# Editing a minibinder against a Streptomyces gas vesicle protein

The target is a gas vesicle protein from Streptomyces.

Target sequence: MPARDELLIDLIDHTEREGAGPRLTVITHGVVLTGRLTTHRTWAVSVADLLDDDSAPDEHFGEAFRREAAEPLARPPVFLHLHGCRLISGASSSPAAVGEYFRVPLDSVTAWSVR

Starting binder sequence: SISPEELLLAFIKAGKVEPVLELIKKSKNLAILNKMHFIIDEEVKDPKDKKKFKKKVKKARVKVFEAED

The two are predicted to dock like this:
Amino acid sequence: MPARDELLIDLIDHTEREGAGPRLTVITHGVVLTGRLTTHRTWAVSVADLLDDDSAPDEHFGEAFRREAAEPLARPPVFLHLHGCRLISGASSSPAAVGEYFRVPLDSVTAWSVR
Amino acid sequence: SISPEELLLAFIKAGKVEPVLELIKKSKNLAILNKMHFIIDEEVKDPKDKKKFKKKVKKARVKVFEAED
């Protein structure tokens, strides 16, 4: 059975209860990503709003994300939900202006730190 | 004492646009800003006000992220 990082799971659970969590650095598939840990609900409604802003009047792509936000978080959690993200690339860092919201499968996290 | 969430709701129900914007602008706590987003989404009826208030929440979150640096 693959081991789960119980400390990261506890941090996710704490974040869901408190409404916001700490900033993390996450290494996944060789990519370094920083972002503020947030609730699945906040993540999903924020993405839904972004999609609604970009949609034609008869497009309802954001509705699926609002429906996701209304559901309880699956247990055990399978994703980190991150907000205010930045990608670190090589010797320079650039803001993650595109893709400000990420979710990262827990099983793809190679390493993580708080800040 | 009255919570920022309760105060926000009272201003929304009173139709007071500027107090809502000022309350959002002053907030420095991400958990509270996230709750404000939900309250705005549920309680604000005018689509233009809803969009304006959500935009203000987004700006306030960015200020929190920038202050972390």

All structures and changes in binding described here are computer predictions, not laboratory measurements.

## Alanine 31 to glycine

Ala31, in the binder's third helix, rests against Gly19 in a target loop. With glycine here, predicted binding is weaker than for the parent sequence, the best design so far. No reliable bound structure emerges. Removing the methyl group probably costs a close contact and loosens the helix.

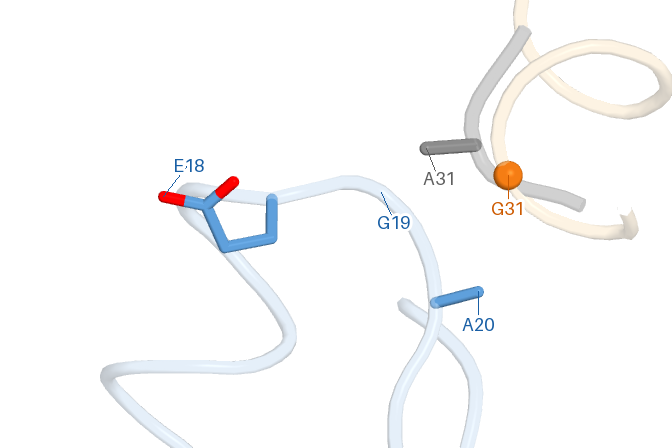
Alanine 31 to glycine near target Glu18, Gly19 and Ala20, with the old side chain gray, the new one orange and target residues blue. Dashes in these pictures mark polar contacts in a single prediction; the text goes by what most predictions agree on, which may be fewer bonds.

## Glutamate 68 to tyrosine

Glu68, in the binder's fourth helix, forms salt bridges with target strand residues Arg23 and Arg36. The tyrosine candidate is a poorer predicted binder. Its placement is uncertain, but a neutral ring is unlikely to replace a carboxylate between two positive charges.

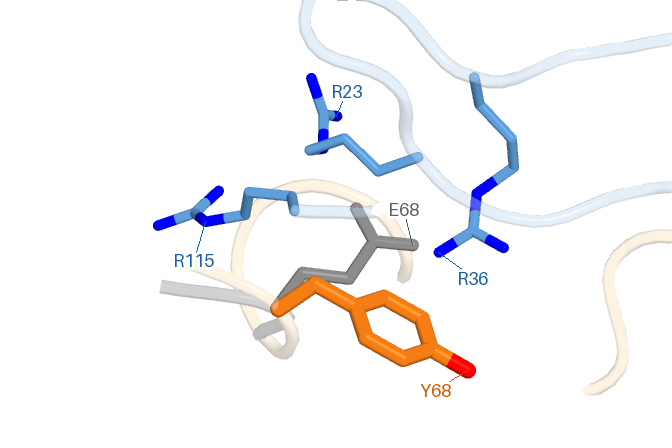
Glutamate 68 to tyrosine, with target Arg23, Arg36 and Arg115.

## Glutamate 42 to alanine

The binder's Glu42, in the third helix, only grazes target Arg41. This edit is predicted to be neutral, and the parent sequence stays. Alanine makes no lasting target contact, and binder Arg61 leaves target His83. The glutamate seems too peripheral to contribute much.

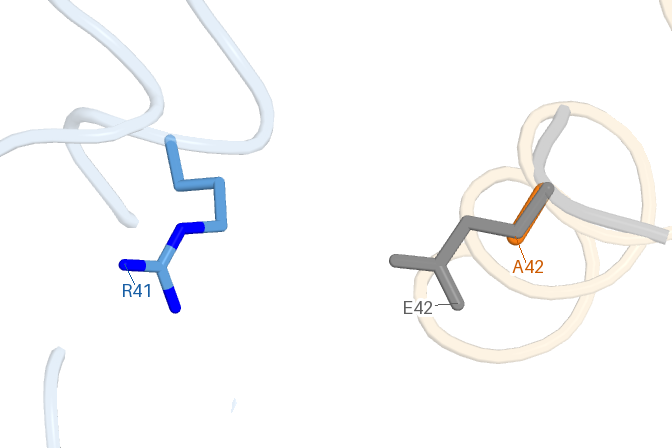
Glutamate 42 to alanine, beside target Arg41.

## Lysine 54 to methionine

Lys54, in the binder's fourth helix, lies against target Asp49 and forms a salt bridge with it, though close to the like charge of target Arg66. The methionine candidate is predicted to bind worse. It has no dependable pose to inspect, but losing the salt bridge plausibly outweighs any relief from repulsion.

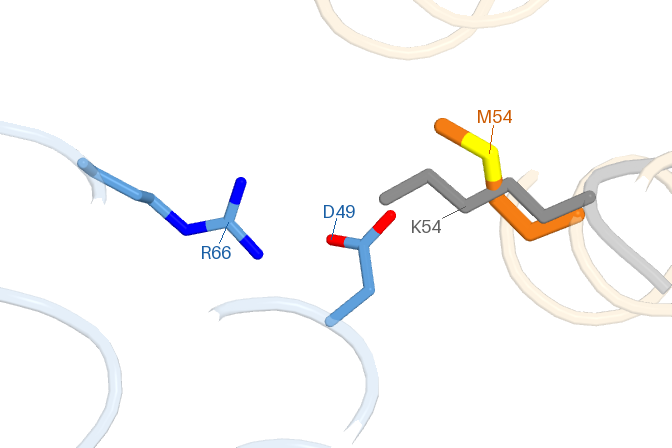
Lysine 54 to methionine, with target Asp49 and Arg66.

## Histidine 37 to phenylalanine

From the binder's third helix, His37 contacts Val45 and hydrogen-bonds to Asp49, both on a target helix. Predicted binding is stronger with phenylalanine, and this candidate becomes the parent sequence.

The new ring lies against both Val45 and Asp49. Elsewhere, binder Leu30 gains contact with target Ala20, and binder Lys58 forms a salt bridge with Asp49. A nonpolar ring may cover the valine better while leaving the aspartate to a charged partner, which would make the lost hydrogen bond affordable.

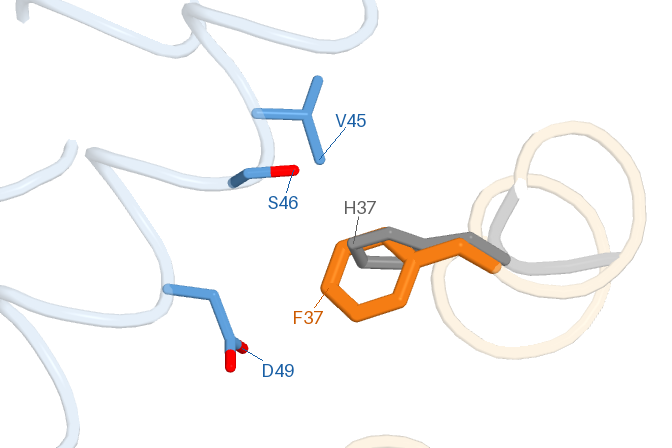
Histidine 37 to phenylalanine, with target Val45, Ser46 and Asp49.

## Phenylalanine 38 to glutamine

The neighbouring binder residue, Phe38, covers Arg41, Thr42 and Val45 on that same target helix. With glutamine, predicted binding is about the same, so the edit is not kept.

Gln38 touches only Arg41. Binder Asn34 gains a hydrogen bond to target Thr38, and binder Asp41 meets Val45 while nearing the like charge of target Asp49. Meanwhile, binder Phe37 and Lys58 lose Asp49, and binder Arg61 loses a hydrogen bond to target Ser46. Gains and losses may cancel, and the aromatic ring appears dispensable.

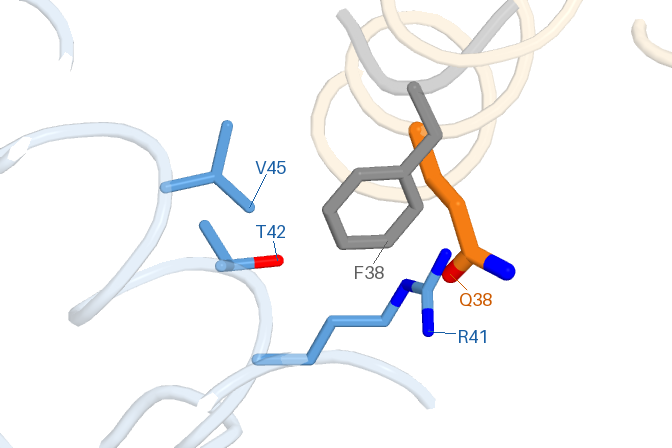
Phenylalanine 38 to glutamine, with target Arg41, Thr42 and Val45.

## Lysine 54 to histidine

Binder Lys54 still pairs with target Asp49, near target Arg66. The histidine candidate is expected to be a weaker binder. His54 touches Asp49 and hydrogen-bonds to it, while binder Phe37 and Asp41 gain contacts with target Ser46 and Val45, respectively. Histidine is mostly uncharged at neutral pH, so, as with methionine, the missing salt bridge is the likely cost.

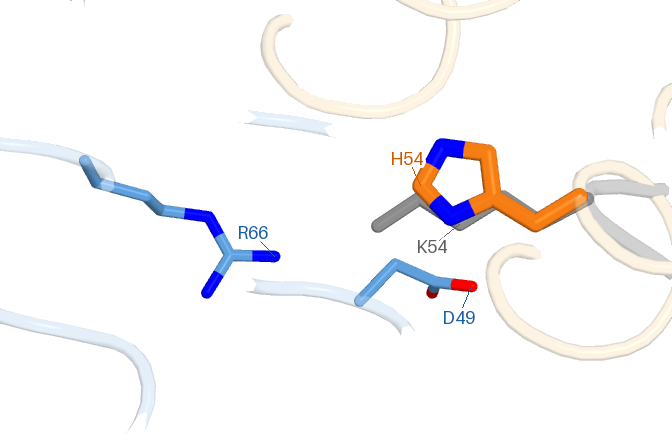
Lysine 54 to histidine, with target Asp49 and Arg66.

## Glutamate 68 to tryptophan

In the current parent sequence, Glu68 bridges target Arg23 and Arg36 and also leans against the latter. Tryptophan is predicted to be deleterious. Its ring keeps contact with Arg36, but both salt bridges disappear, as does one between binder Asp69 and target Arg86. Together with the tyrosine result, this suggests that aromatic surface is a poor trade for negative charge here.

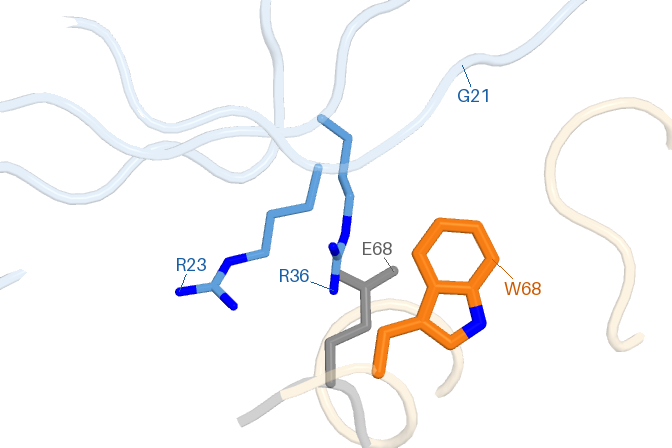
Glutamate 68 to tryptophan, with target Gly21, Arg23 and Arg36.

## Phenylalanine 65 to threonine

Phe65 extends from the binder's fourth helix onto target Arg36, His83 and Gly84. The threonine candidate is predicted to bind worse.

Thr65 reaches only Arg36. Binder Glu68 and Asp69 lose their respective salt bridges with target Arg23 and Arg86, while binder Asp41 meets target Val45 and approaches Asp49. The broad ring probably anchors this end of the helix and keeps the nearby acids in position.

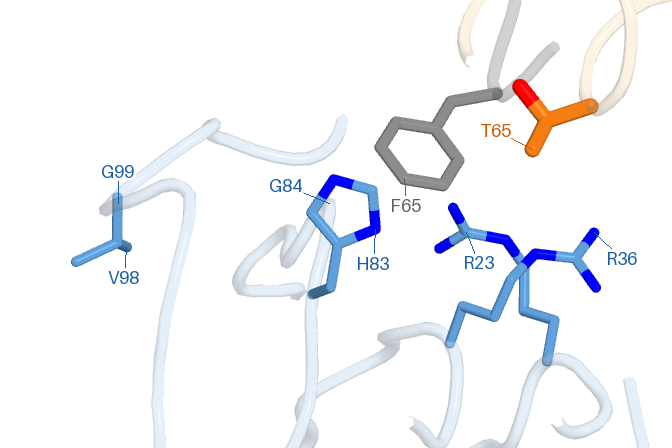
Phenylalanine 65 to threonine, with target residues including Arg36, His83 and Gly84.

## Alanine 31 to serine

Binder Ala31 sits against target Gly19. Serine makes the design a poorer predicted binder. It hydrogen-bonds to the backbone of target Glu18 in place of the Gly19 contact. Since serine and glycine both fall short, alanine's small nonpolar side chain and preference for helices probably matter more than an added polar bond.

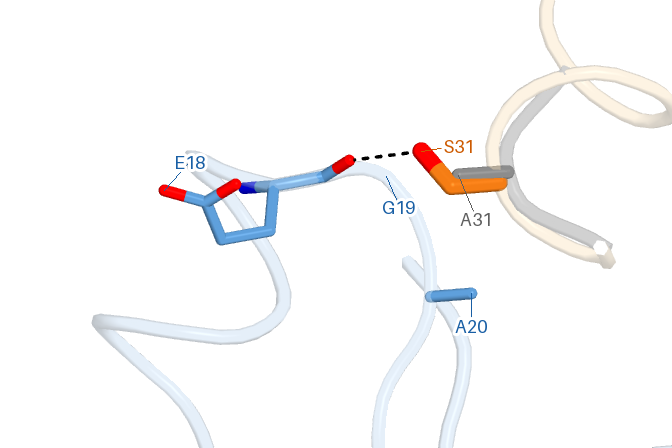
Alanine 31 to serine, with target Glu18, Gly19 and Ala20.

## Arginine 61 to alanine

Arg61, in the binder's fourth helix, hydrogen-bonds to target Ser46. Predicted binding is much weaker with alanine. The complex cannot be modelled with confidence, so the cause is uncertain, but a methyl group has neither arginine's reach nor its hydrogen-bond donors.

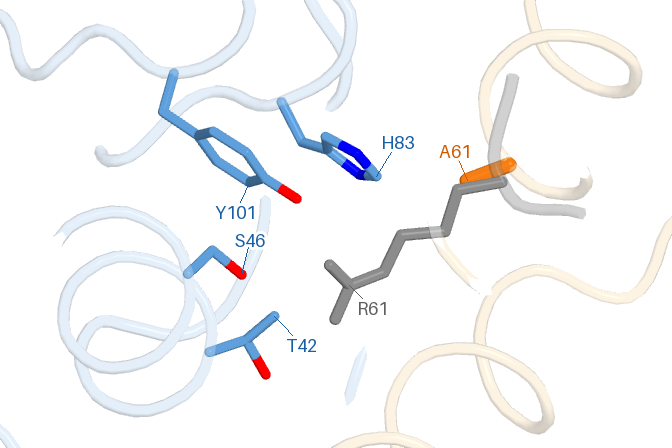
Arginine 61 to alanine, with target Thr42, Ser46, His83 and Tyr101.

## Arginine 61 to leucine

Leucine puts a medium-sized nonpolar side chain where binder Arg61 bonds to target Ser46. The edit is predicted to be strongly deleterious. Again there is no trustworthy pose. More bulk than alanine does not appear to be enough, which points to arginine's length or charged tip.

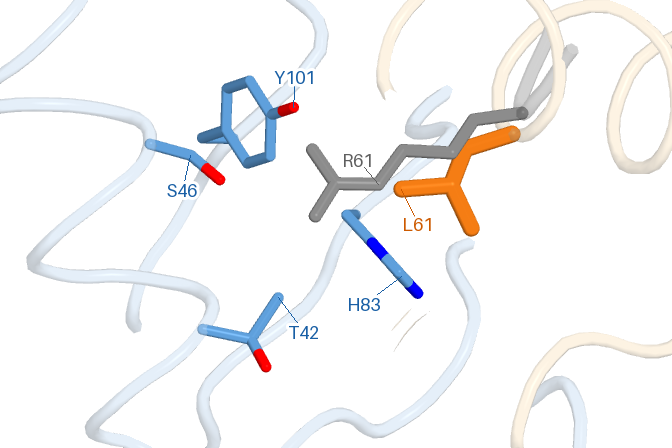
Arginine 61 to leucine, with target Thr42, Ser46, His83 and Tyr101.

## Phenylalanine 38 to leucine

Binder Phe38 still lies across target Arg41, Thr42 and Val45. The leucine candidate is predicted to bind far better and becomes the parent sequence, carrying both Phe37 and Leu38.

Leu38 keeps Arg41 and Val45 but gives up Thr42. Binder Asn34 gains a hydrogen bond to target Thr38, binder Phe37 reaches target Ser46, and binder Asp41 meets Val45. A smaller side chain may let the helices settle together. Glutamine brought some of the same gains, but leucine also preserves the nonpolar contact with Val45 and the surrounding interactions, which may explain the difference.

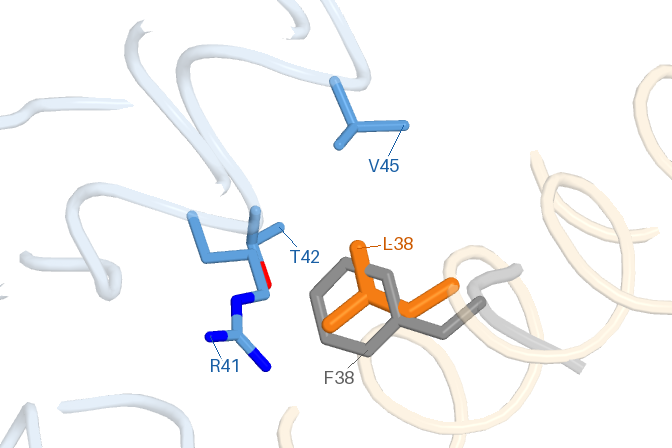
Phenylalanine 38 to leucine, with target Arg41, Thr42 and Val45.

## Arginine 61 to leucine, alongside Leu38

In the new parent sequence, Arg61 both hydrogen-bonds to target Ser46 and touches target His83. With leucine, the design is expected to be a much weaker binder.

Leu61 retains His83 but cannot bond to Ser46. Binder Phe37 loses contact with target Asp49, binder Lys58 loses a salt bridge to target Asp53, and binder Glu68 no longer leans on target Arg36. These scattered losses suggest that the arginine helps seat the whole binder.

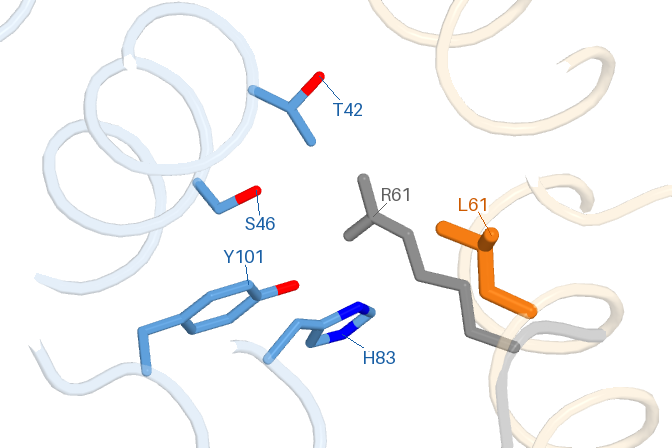
Arginine 61 to leucine in the Leu38 design, with target Thr42, Ser46, His83 and Tyr101.

## Aspartate 41 to lysine

Asp41, in the binder's third helix, touches target Val45 and forms a salt bridge with target Arg66, but sits near the like charge of target Asp49. Reversing its charge gives a far poorer predicted binder.

Lys41 keeps Val45 and pairs with Asp49 instead of Arg66. Binder Ala31 gains target Ala20, and binder Lys54 is no longer close to Arg66. These contacts look favorable and do not readily explain the drop. Possibly Arg66 needs its acidic partner more than Asp49 needs a third lysine.

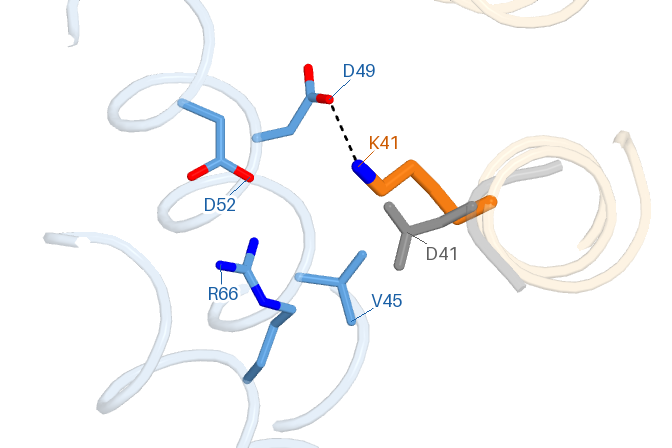
Aspartate 41 to lysine, with target Val45, Asp49, Asp52 and Arg66.

## Glutamate 68 to tryptophan, alongside Leu38

Binder Glu68 bridges target Arg23 and Arg36, rests on Arg36, and now makes a backbone hydrogen bond to target Arg115. Predicted binding is much weaker with tryptophan.

Trp68 keeps only the nonbonded contact with Arg36. Binder Asp69 picks up a salt bridge with Arg23, but binder Arg61 loses its bond to target Ser46. The neighbouring acid apparently cannot stand in for a carboxylate placed between both arginines.

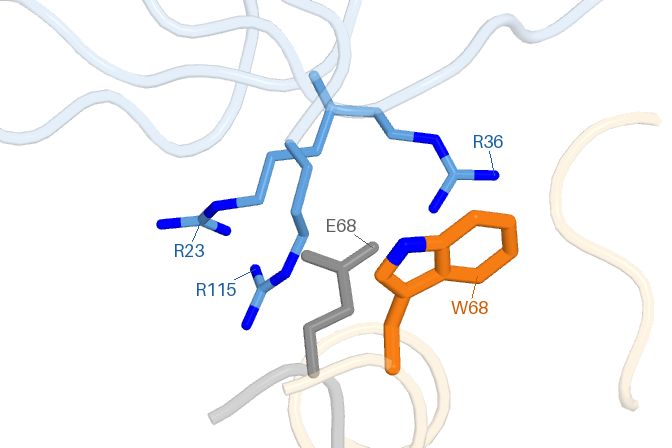
Glutamate 68 to tryptophan in the Leu38 design, with target Arg23, Arg36 and Arg115.

## What the predictions favor

The best design carries two edits, histidine 37 to phenylalanine and phenylalanine 38 to leucine. It is predicted to bind far better than the starting design, with a confidently modelled interface.

Final binder sequence: SISPEELLLAFIKAGKVEPVLELIKKSKNLAILNKMFLIIDEEVKDPKDKKKFKKKVKKARVKVFEAED

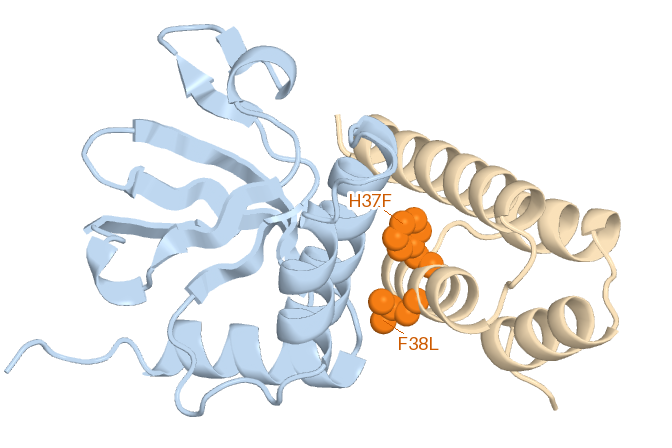
The final complex, with the target pale blue, the binder pale orange and the side chains that differ from the start as orange spheres.

On the binder's third helix, the predictions favor nonpolar side chains of the right size: phenylalanine at 37 and leucine at 38 around target Val45, and alanine at 31 against target Gly19. On the fourth helix, they favor a broad ring at 65 over target Arg36, His83 and Gly84.

Around these contacts, the target appears to want well-placed charges. Binder Asp41 pairs with target Arg66, binder Lys54 with target Asp49, and binder Glu68 with target Arg23 and Arg36, while the long binder Arg61 reaches target Ser46 and His83. Binder Asn34, Lys58 and Asp69 add polar contacts but were never edited, and position 42 tolerates alanine.

The predictions argue against neutral replacements at binder positions 54, 61 and 68, a charge reversal at 41, a small side chain at 65, and glycine or serine at 31.